Researcher: The target is a class I cytochrome c from an Acidobacteriota bacterium.

Target sequence: MGFRVAAAALALAWSAAFRASGPHQALVSASRSVWEGVYTEEQSKRGAGIYARACARCHGDALEGGGEDAPALVGPAFLANWNGVNLGDMLERMKKTMPDGAPNTLKRAEYVDVLAYMLNANRFPAGKVEMEPEPERLKQIVFDAMK

Starting minibinder sequence: MEEEEDEEEEERIILFMLIAFRKLMRKYYWKLLRNPDAKEEFAKEFKEFLKEFKEFAKKHNVDNFKDYLKEMEKQQKQILNGKAGYVFRRLFFF

Here is the predicted structure of the unmutated complex.
Amino acid sequence: MGFRVAAAALALAWSAAFRASGPHQALVSASRSVWEGVYTEEQSKRGAGIYARACARCHGDALEGGGEDAPALVGPAFLANWNGVNLGDMLERMKKTMPDGAPNTLKRAEYVDVLAYMLNANRFPAGKVEMEPEPERLKQIVFDAMK
Amino acid sequence: MEEEEDEEEEERIILFMLIAFRKLMRKYYWKLLRNPDAKEEFAKEFKEFLKEFKEFAKKHNVDNFKDYLKEMEKQQKQILNGKAGYVFRRLFFF
């Protein structure tokens, strides 16, 4: 009973809130999704270590954010903010702005490991092949908030 | 468990509503960059979105909608007070 009613209400909110003409169709030729196991557990574990020493002071030990200066890196708002963005663009935005006050000071591979950690923390599945740092490879992966 | 299914459905509902919010914000990010006079159109459409957000969240007993509502209202005020760059940076950057 509750599932069917909630599904109908979601459809109503969609039509009332926004016209469907959207980026949900991949306008960029991304061929993969974050739901396809695009990082490894080992990569995520390395990212956790890097996160702890370079990111957690501002963004929190649990990725919960730091108030006005640092947004949360986990949860529904984070997922919605990045929905439809390829990982290449995500990585470049991270490199250009983070760590705050010292941007672009980590190695590219370290930023990729942190990104893997954030994907893991948001419950995207791990896979068997590491996320590769090359921009053209990362641009092929889209951040989808919903399966 | 009935309780776990209700939490998952609530999370899905919240995410759906936040994605719709992001589409509204993306629409006005470009409009405000090209035409600062779009603030009045933004304010009207944002107000309608908040009304629908509130009504939908209440109908589905979304417990945490008030926190999201407060943040959205803060962002609207910041945009209208000349801080659109700050708000959009937090939405589309780290």

Modeller: All structures and outcomes here are computed predictions, plausible but unconfirmed by measurement.

Researcher: The first step is K23W. Binder Lys23, in helix 1, rests against target Phe18. Should I worry that this wrecks binding?

Modeller: No, predicted binding stays about the same. Tryptophan touches target Gly22 instead, and binder Ile14 and Leu18 lose contacts. The working design keeps lysine.

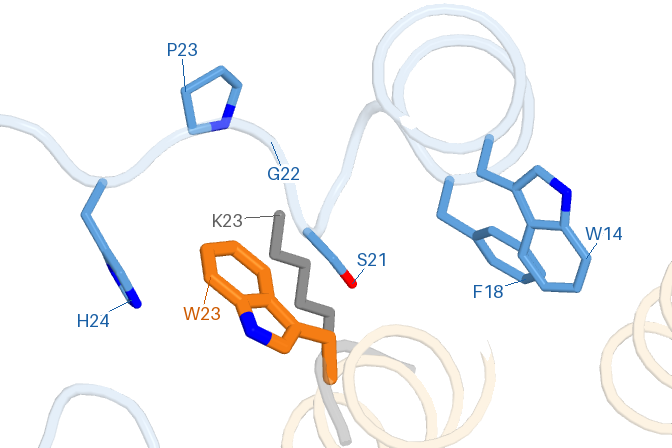
K23W near target Trp14, Phe18 and Gly22, with the old side chain gray, the new one orange and target residues blue. In every panel, a dashed line is a polar contact in that particular model; the text goes by what most predictions agree on, which may be fewer bonds.

Researcher: Would K23P, replacing that same lysine beside target Phe18, tighten or loosen the grip?

Modeller: Loosen it greatly, in the prediction, and no reliable bound arrangement emerges. Since tryptophan is tolerated, the likely trouble is proline disrupting helix 1.

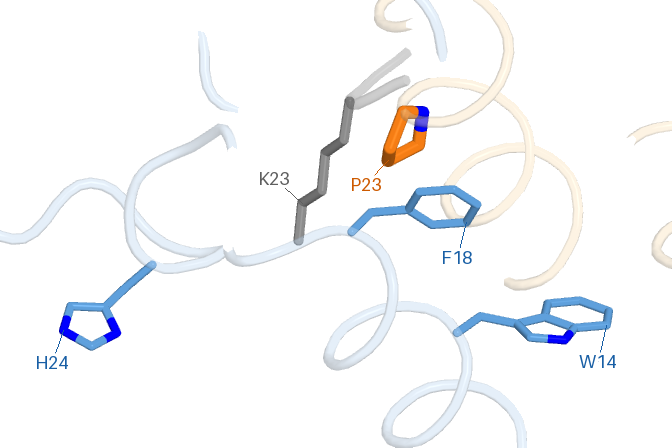
K23P with target Trp14, Phe18 and His24.

Researcher: Take E9R, K23S, F56L and Y68R together. Binder Lys23 touches target Phe18, and binder Phe56, in helix 2, touches target Leu10. Binder Tyr68, in helix 3, grazes target Pro76, while binder Glu9 has no stable partner. Enhancing, neutral or detrimental?

Modeller: Detrimental to predicted affinity. The binder shifts, with its Ser23 on target Trp14 and its Leu56 on target Phe3, and its Ile14, Phe16 and Leu18 lose contacts. Poorer helix 1 packing may be responsible, but no single mutation can be blamed.

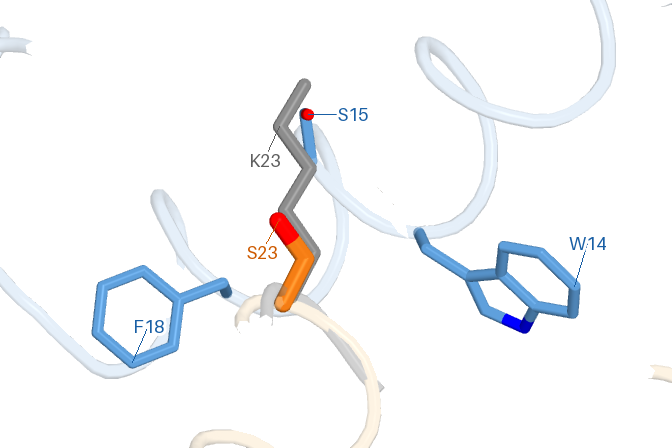
K23S with target Trp14, Ser15 and Phe18, the old binder overlaid on the new pose.

Researcher: Binder Tyr86, in helix 4, hydrogen-bonds to the backbone of target Glu68. Which way does Y86K move affinity?

Modeller: Neither way appreciably, by the prediction. Lysine forms a salt bridge with the same glutamate, so one polar link probably replaces another. Tyrosine stays.

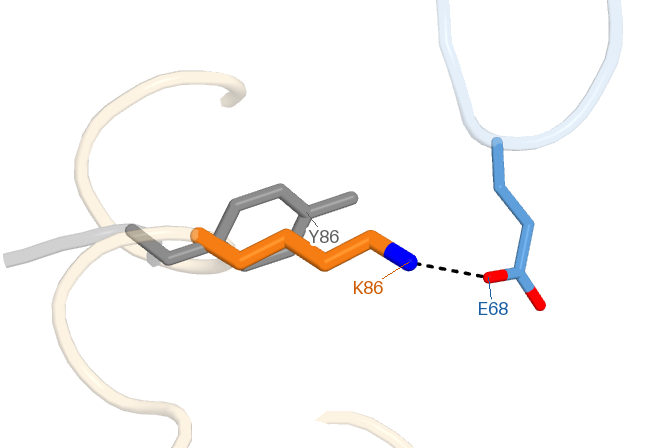
Y86K with target Glu68.

Researcher: The binder's terminal Phe94 nestles among target Leu73, Trp82, Met90, Arg93, Met94, Met98 and Met118. Is F94L cause for concern?

Modeller: Yes, binding is predicted to worsen sharply. Leucine makes no lasting contact, and the binder moves. Its Phe93 reaches target Trp82, but its Phe92 loses a backbone hydrogen bond to target Arg93. This methionine-rich pocket seems to need a large aromatic ring, which leucine lacks despite being hydrophobic.

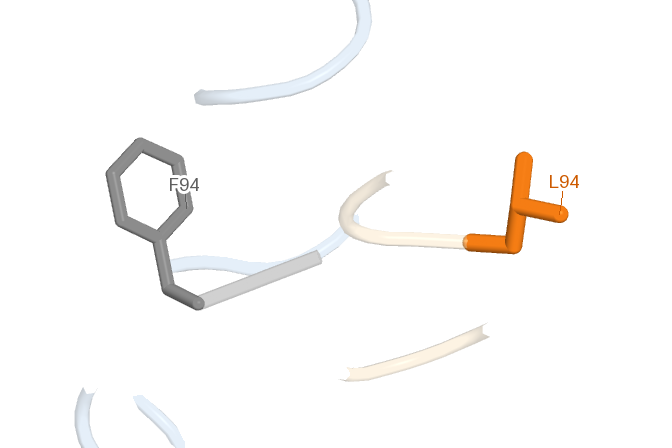
F94L, with the old binder overlaid on the new pose and no target residue near enough to draw.

Researcher: Next come I13A, R90E, F92W and F94M. Binder Ile13 has no regular contact. In helix 4, binder Arg90 hydrogen-bonds to the backbone of target Gly67 and Glu68. Binder Phe92 bonds to target Arg93, and binder Phe94 fills the pocket. Tighter or looser?

Modeller: Far looser, as modelled, with no dependable pose. Losing the pocket's ring and placing a negative charge by target Glu68 and Asp69 could both hurt, though their effects cannot be separated.

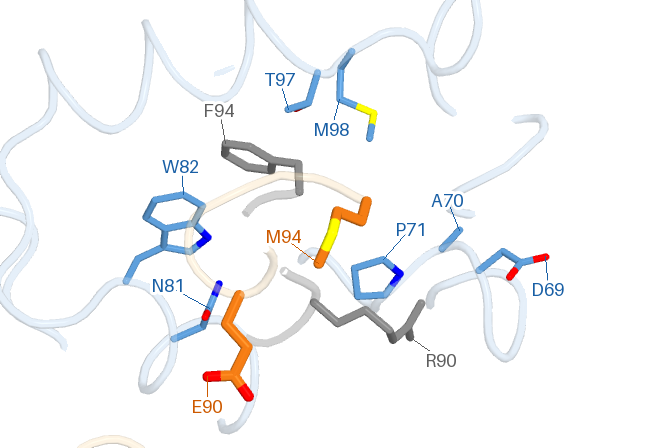
F94M and R90E with target Asp69, Pro71, Trp82 and Met98.

Researcher: How would you classify F92Y alone, at the helix 4 residue whose backbone bonds to target Arg93?

Modeller: Detrimental, the prediction says. Tyrosine only brushes target Asn81, Trp82 and Arg93. The binder shifts, losing that backbone bond and its Phe93 contact with target Arg93. Perhaps the added hydroxyl is hard to accommodate in the original orientation.

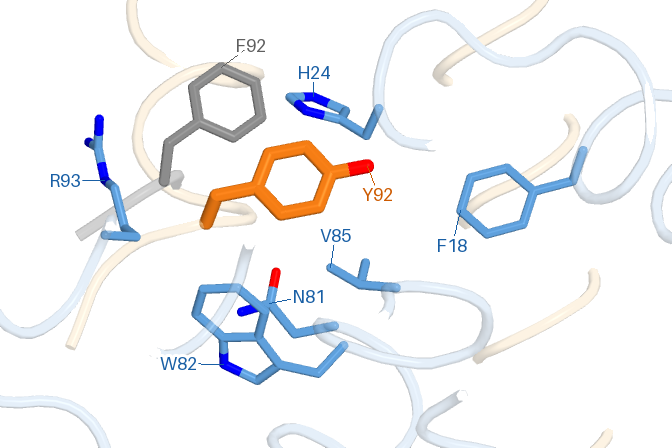
F92Y with target Asn81, Trp82 and Arg93.

Researcher: Binder Ile19, in helix 1, lies against target Ala80 and Asn83. Predict where I19L takes affinity.

Modeller: Downward; affinity is expected to drop. Leucine touches the same residues, but the pose changes and binder Leu15 leaves target Pro76. The two side chains are equal in size, so the position of the branch probably matters.

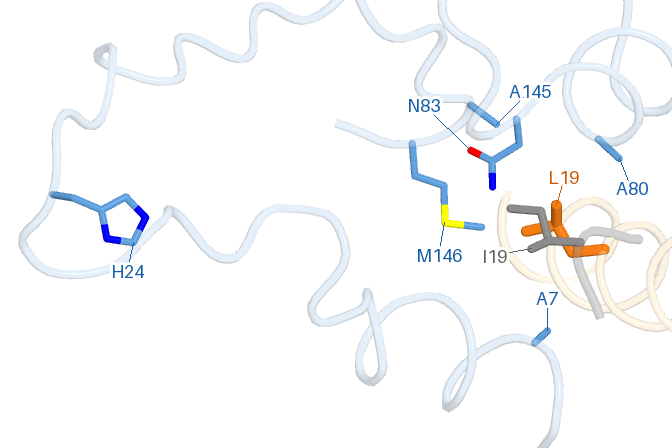
I19L with target Ala80, Asn83 and Met146.

Researcher: Should I be nervous about I19A, at that same contact with target Ala80 and Asn83?

Modeller: Yes, predicted binding is much worse, and no trustworthy complex appears. Alanine presumably leaves a gap that leucine at least partly fills. Isoleucine stays.

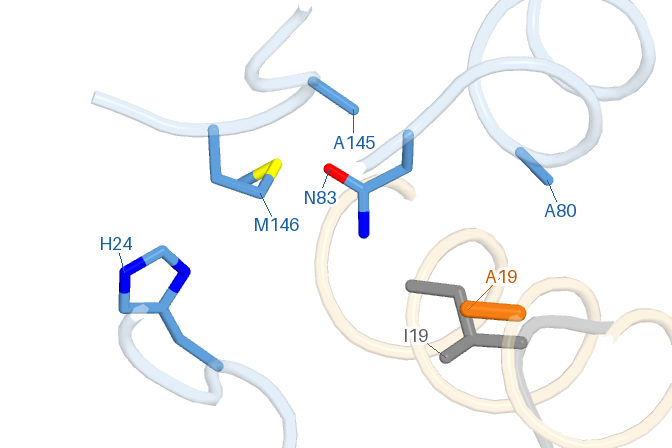
I19A with target Ala80, Asn83 and Met146.

Researcher: Binder Lys77, in helix 3, has no consistent target contact. Does K77E strengthen or weaken the hold?

Modeller: Likely neither, as computed. Glutamate also finds no partner, which may be why reversing the charge matters little, even though the binder shifts and its Ile14 leaves target Pro76. The working design is still the starting sequence.

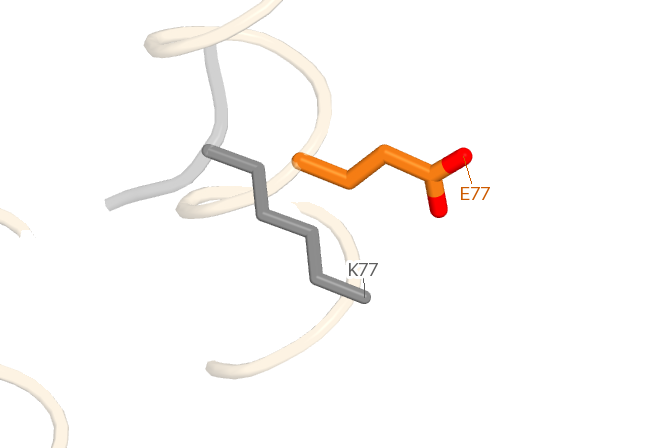
K77E, with no target residue near enough to draw.

Researcher: Classify E2S, R22A, K59E and L69I together. Binder Arg22, in helix 1, hydrogen-bonds to the backbone of target Ala80 and Asn81. The others, in the opening loop and helices 2 and 3, have no stable target contacts.

Modeller: Enhancing for predicted affinity, so this becomes the working design. Binder Ala22 only skims arginine's former partners, and the other new residues remain unengaged. The binder resettles so that its Arg26 bonds to the backbone of target Asn81, and its Leu91 lies against that residue. Removing the long arginine may allow this seating, but no mutation is tested alone.

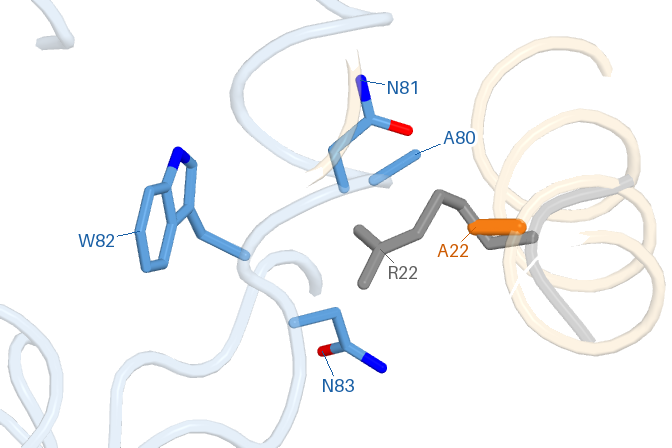
R22A with target Ala80, Asn81, Trp82 and Asn83.

Researcher: Now I19S, F56Q, K74R and R90H. Binder Ile19 touches target Ala80, Asn83 and Met146, and binder Phe56 touches target Leu10. Binder Lys74, in helix 3, forms a salt bridge with target Glu68, while binder Arg90 holds target Gly67, Glu68 and Pro71. Which way does affinity go?

Modeller: Steeply downward in the prediction, with no credible pose. A small serine at position 19 could fail as alanine does, and histidine may not reach the target loop, but the cause is not isolated.

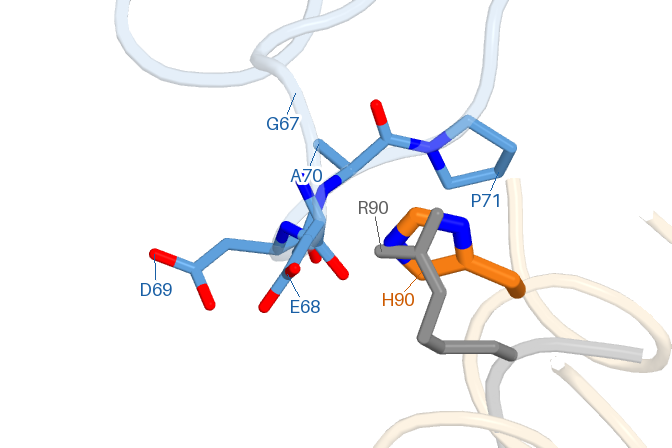
R90H with the target stretch from Gly67 to Pro71.

Researcher: Binder Phe16, in helix 1, now touches target Ala11 and Met146. I worry that F16E might ruin binding. Should I?

Modeller: No, modelled binding hardly changes. Glutamate still meets target Met146, and in the shifted pose binder Tyr86 gains a hydrogen bond to target Glu68. The ring seems dispensable here, though the working design retains it.

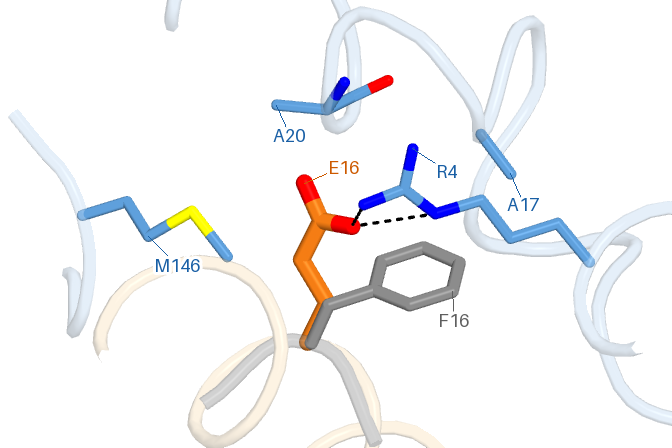
F16E with target Arg4, Ala17, Ala20 and Met146, the old binder overlaid on the new pose.

Researcher: Consider R12M, M17L and A20V in helix 1, plus E52I in helix 2. Binder Arg12 grazes target Met146, and the rest have no settled contacts. Would the grip tighten or loosen?

Modeller: It is predicted to loosen. Binder Val20, Phe49 and Ile52 all meet target Trp14, and the isoleucine also reaches target Leu10. However, binder Tyr86 loses its bond to the target Glu68 backbone, and binder Leu91 its packing against target Asn81. Those helix 4 losses may outweigh the added hydrophobic contact, with no one mutation clearly responsible.

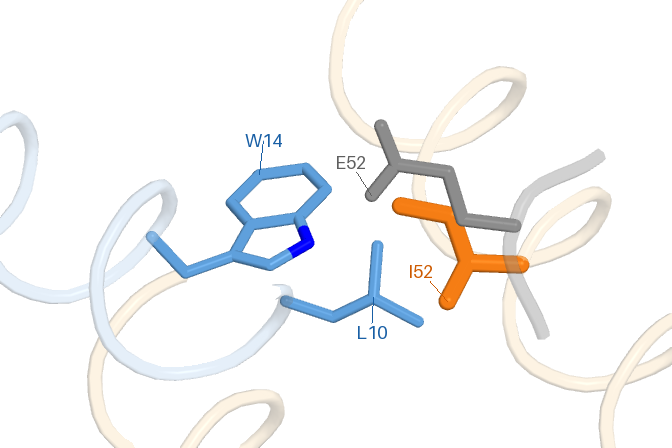
E52I with target Leu10 and Trp14, the old binder overlaid on the new pose.

Researcher: Binder Phe56 leans on target Leu10. Is F56Y enhancing, neutral or detrimental?

Modeller: Neutral, as predicted. Tyrosine keeps no firm contact, while binder Tyr86 gains a hydrogen bond to target Glu68. The contact with target Leu10 probably contributes little. Phenylalanine stays.

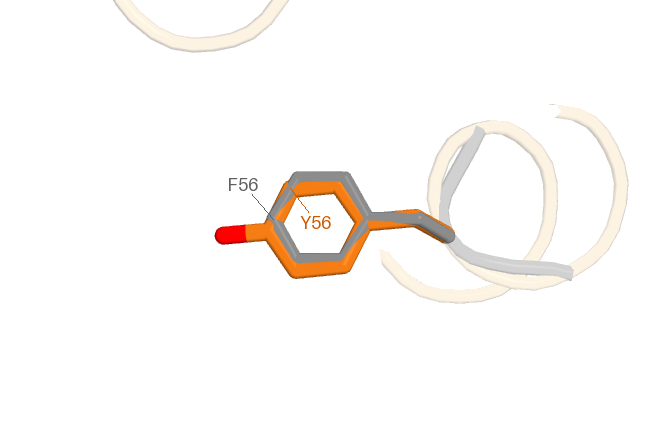
F56Y, with the old binder overlaid on the new pose and no target residue near enough to draw.

Researcher: Binder Leu91, in helix 4, sits against target Asn81 and makes a backbone hydrogen bond to it. In which direction does L91M shift affinity?

Modeller: Upward; affinity is predicted to rise, and the mutation is kept. Methionine preserves both interactions. As the binder shifts, its Arg12, Ile13 and Phe16 gain packing against target Met146, Phe18 and Ala17, respectively. The local contacts don't explain the gain, but a flexible, unbranched side chain may let helix 1 settle better.

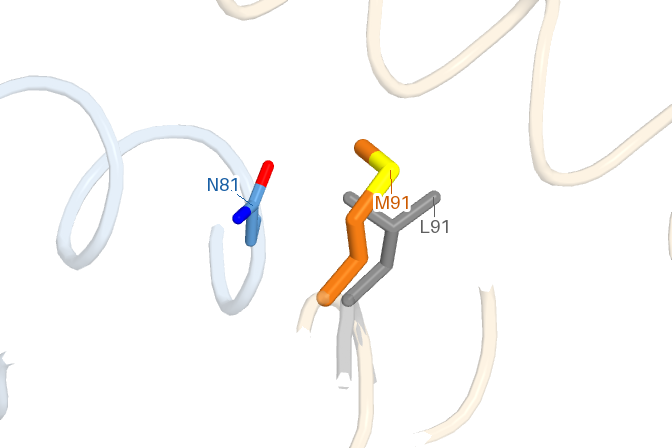
L91M with target Asn81.

Researcher: Which design is best overall?

Modeller: The one carrying E2S, R22A, K59E, L69I and L91M. It is predicted to bind far better than the start, with a confidently modelled interface.

Final sequence: MSEEEDEEEEERIILFMLIAFAKLMRKYYWKLLRNPDAKEEFAKEFKEFLKEFKEFAKEHNVDNFKDYIKEMEKQQKQILNGKAGYVFRRMFFF

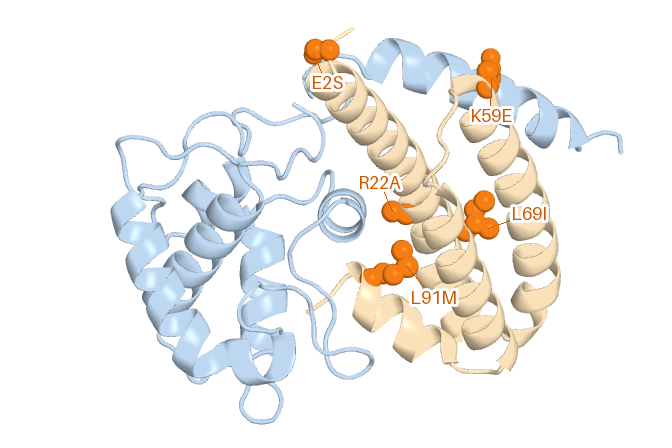
The whole final complex, with the target pale blue, the binder pale orange and side chains that differ from the start as orange spheres.

Researcher: What does this target want from a binder?

Modeller: The predictions favor phenylalanine at binder position 94, filling the pocket around target Trp82 and the methionines, and isoleucine at binder position 19, against target Ala80 and Asn83. In helix 4, they prefer phenylalanine to tyrosine at 92, and methionine to leucine at 91.

The best model also has binder Tyr86 and Arg90 donating hydrogen bonds to the target's Glu68 loop, and lysine appears acceptable at 86. Binder Leu15 and Leu18 cover target Pro76, and binder Phe16, Phe49, Phe53 and Phe56 gather around target Trp14. Binder Arg26 reaches target Asn81 alongside a small residue at binder position 22, although that evidence comes from a combined step.

The predictions argue against proline at binder position 23, shrinking or reshaping the side chains at 19 and 94, and adding hydrophobic contact at the expense of helix 4's hold on target Glu68 and Asn81.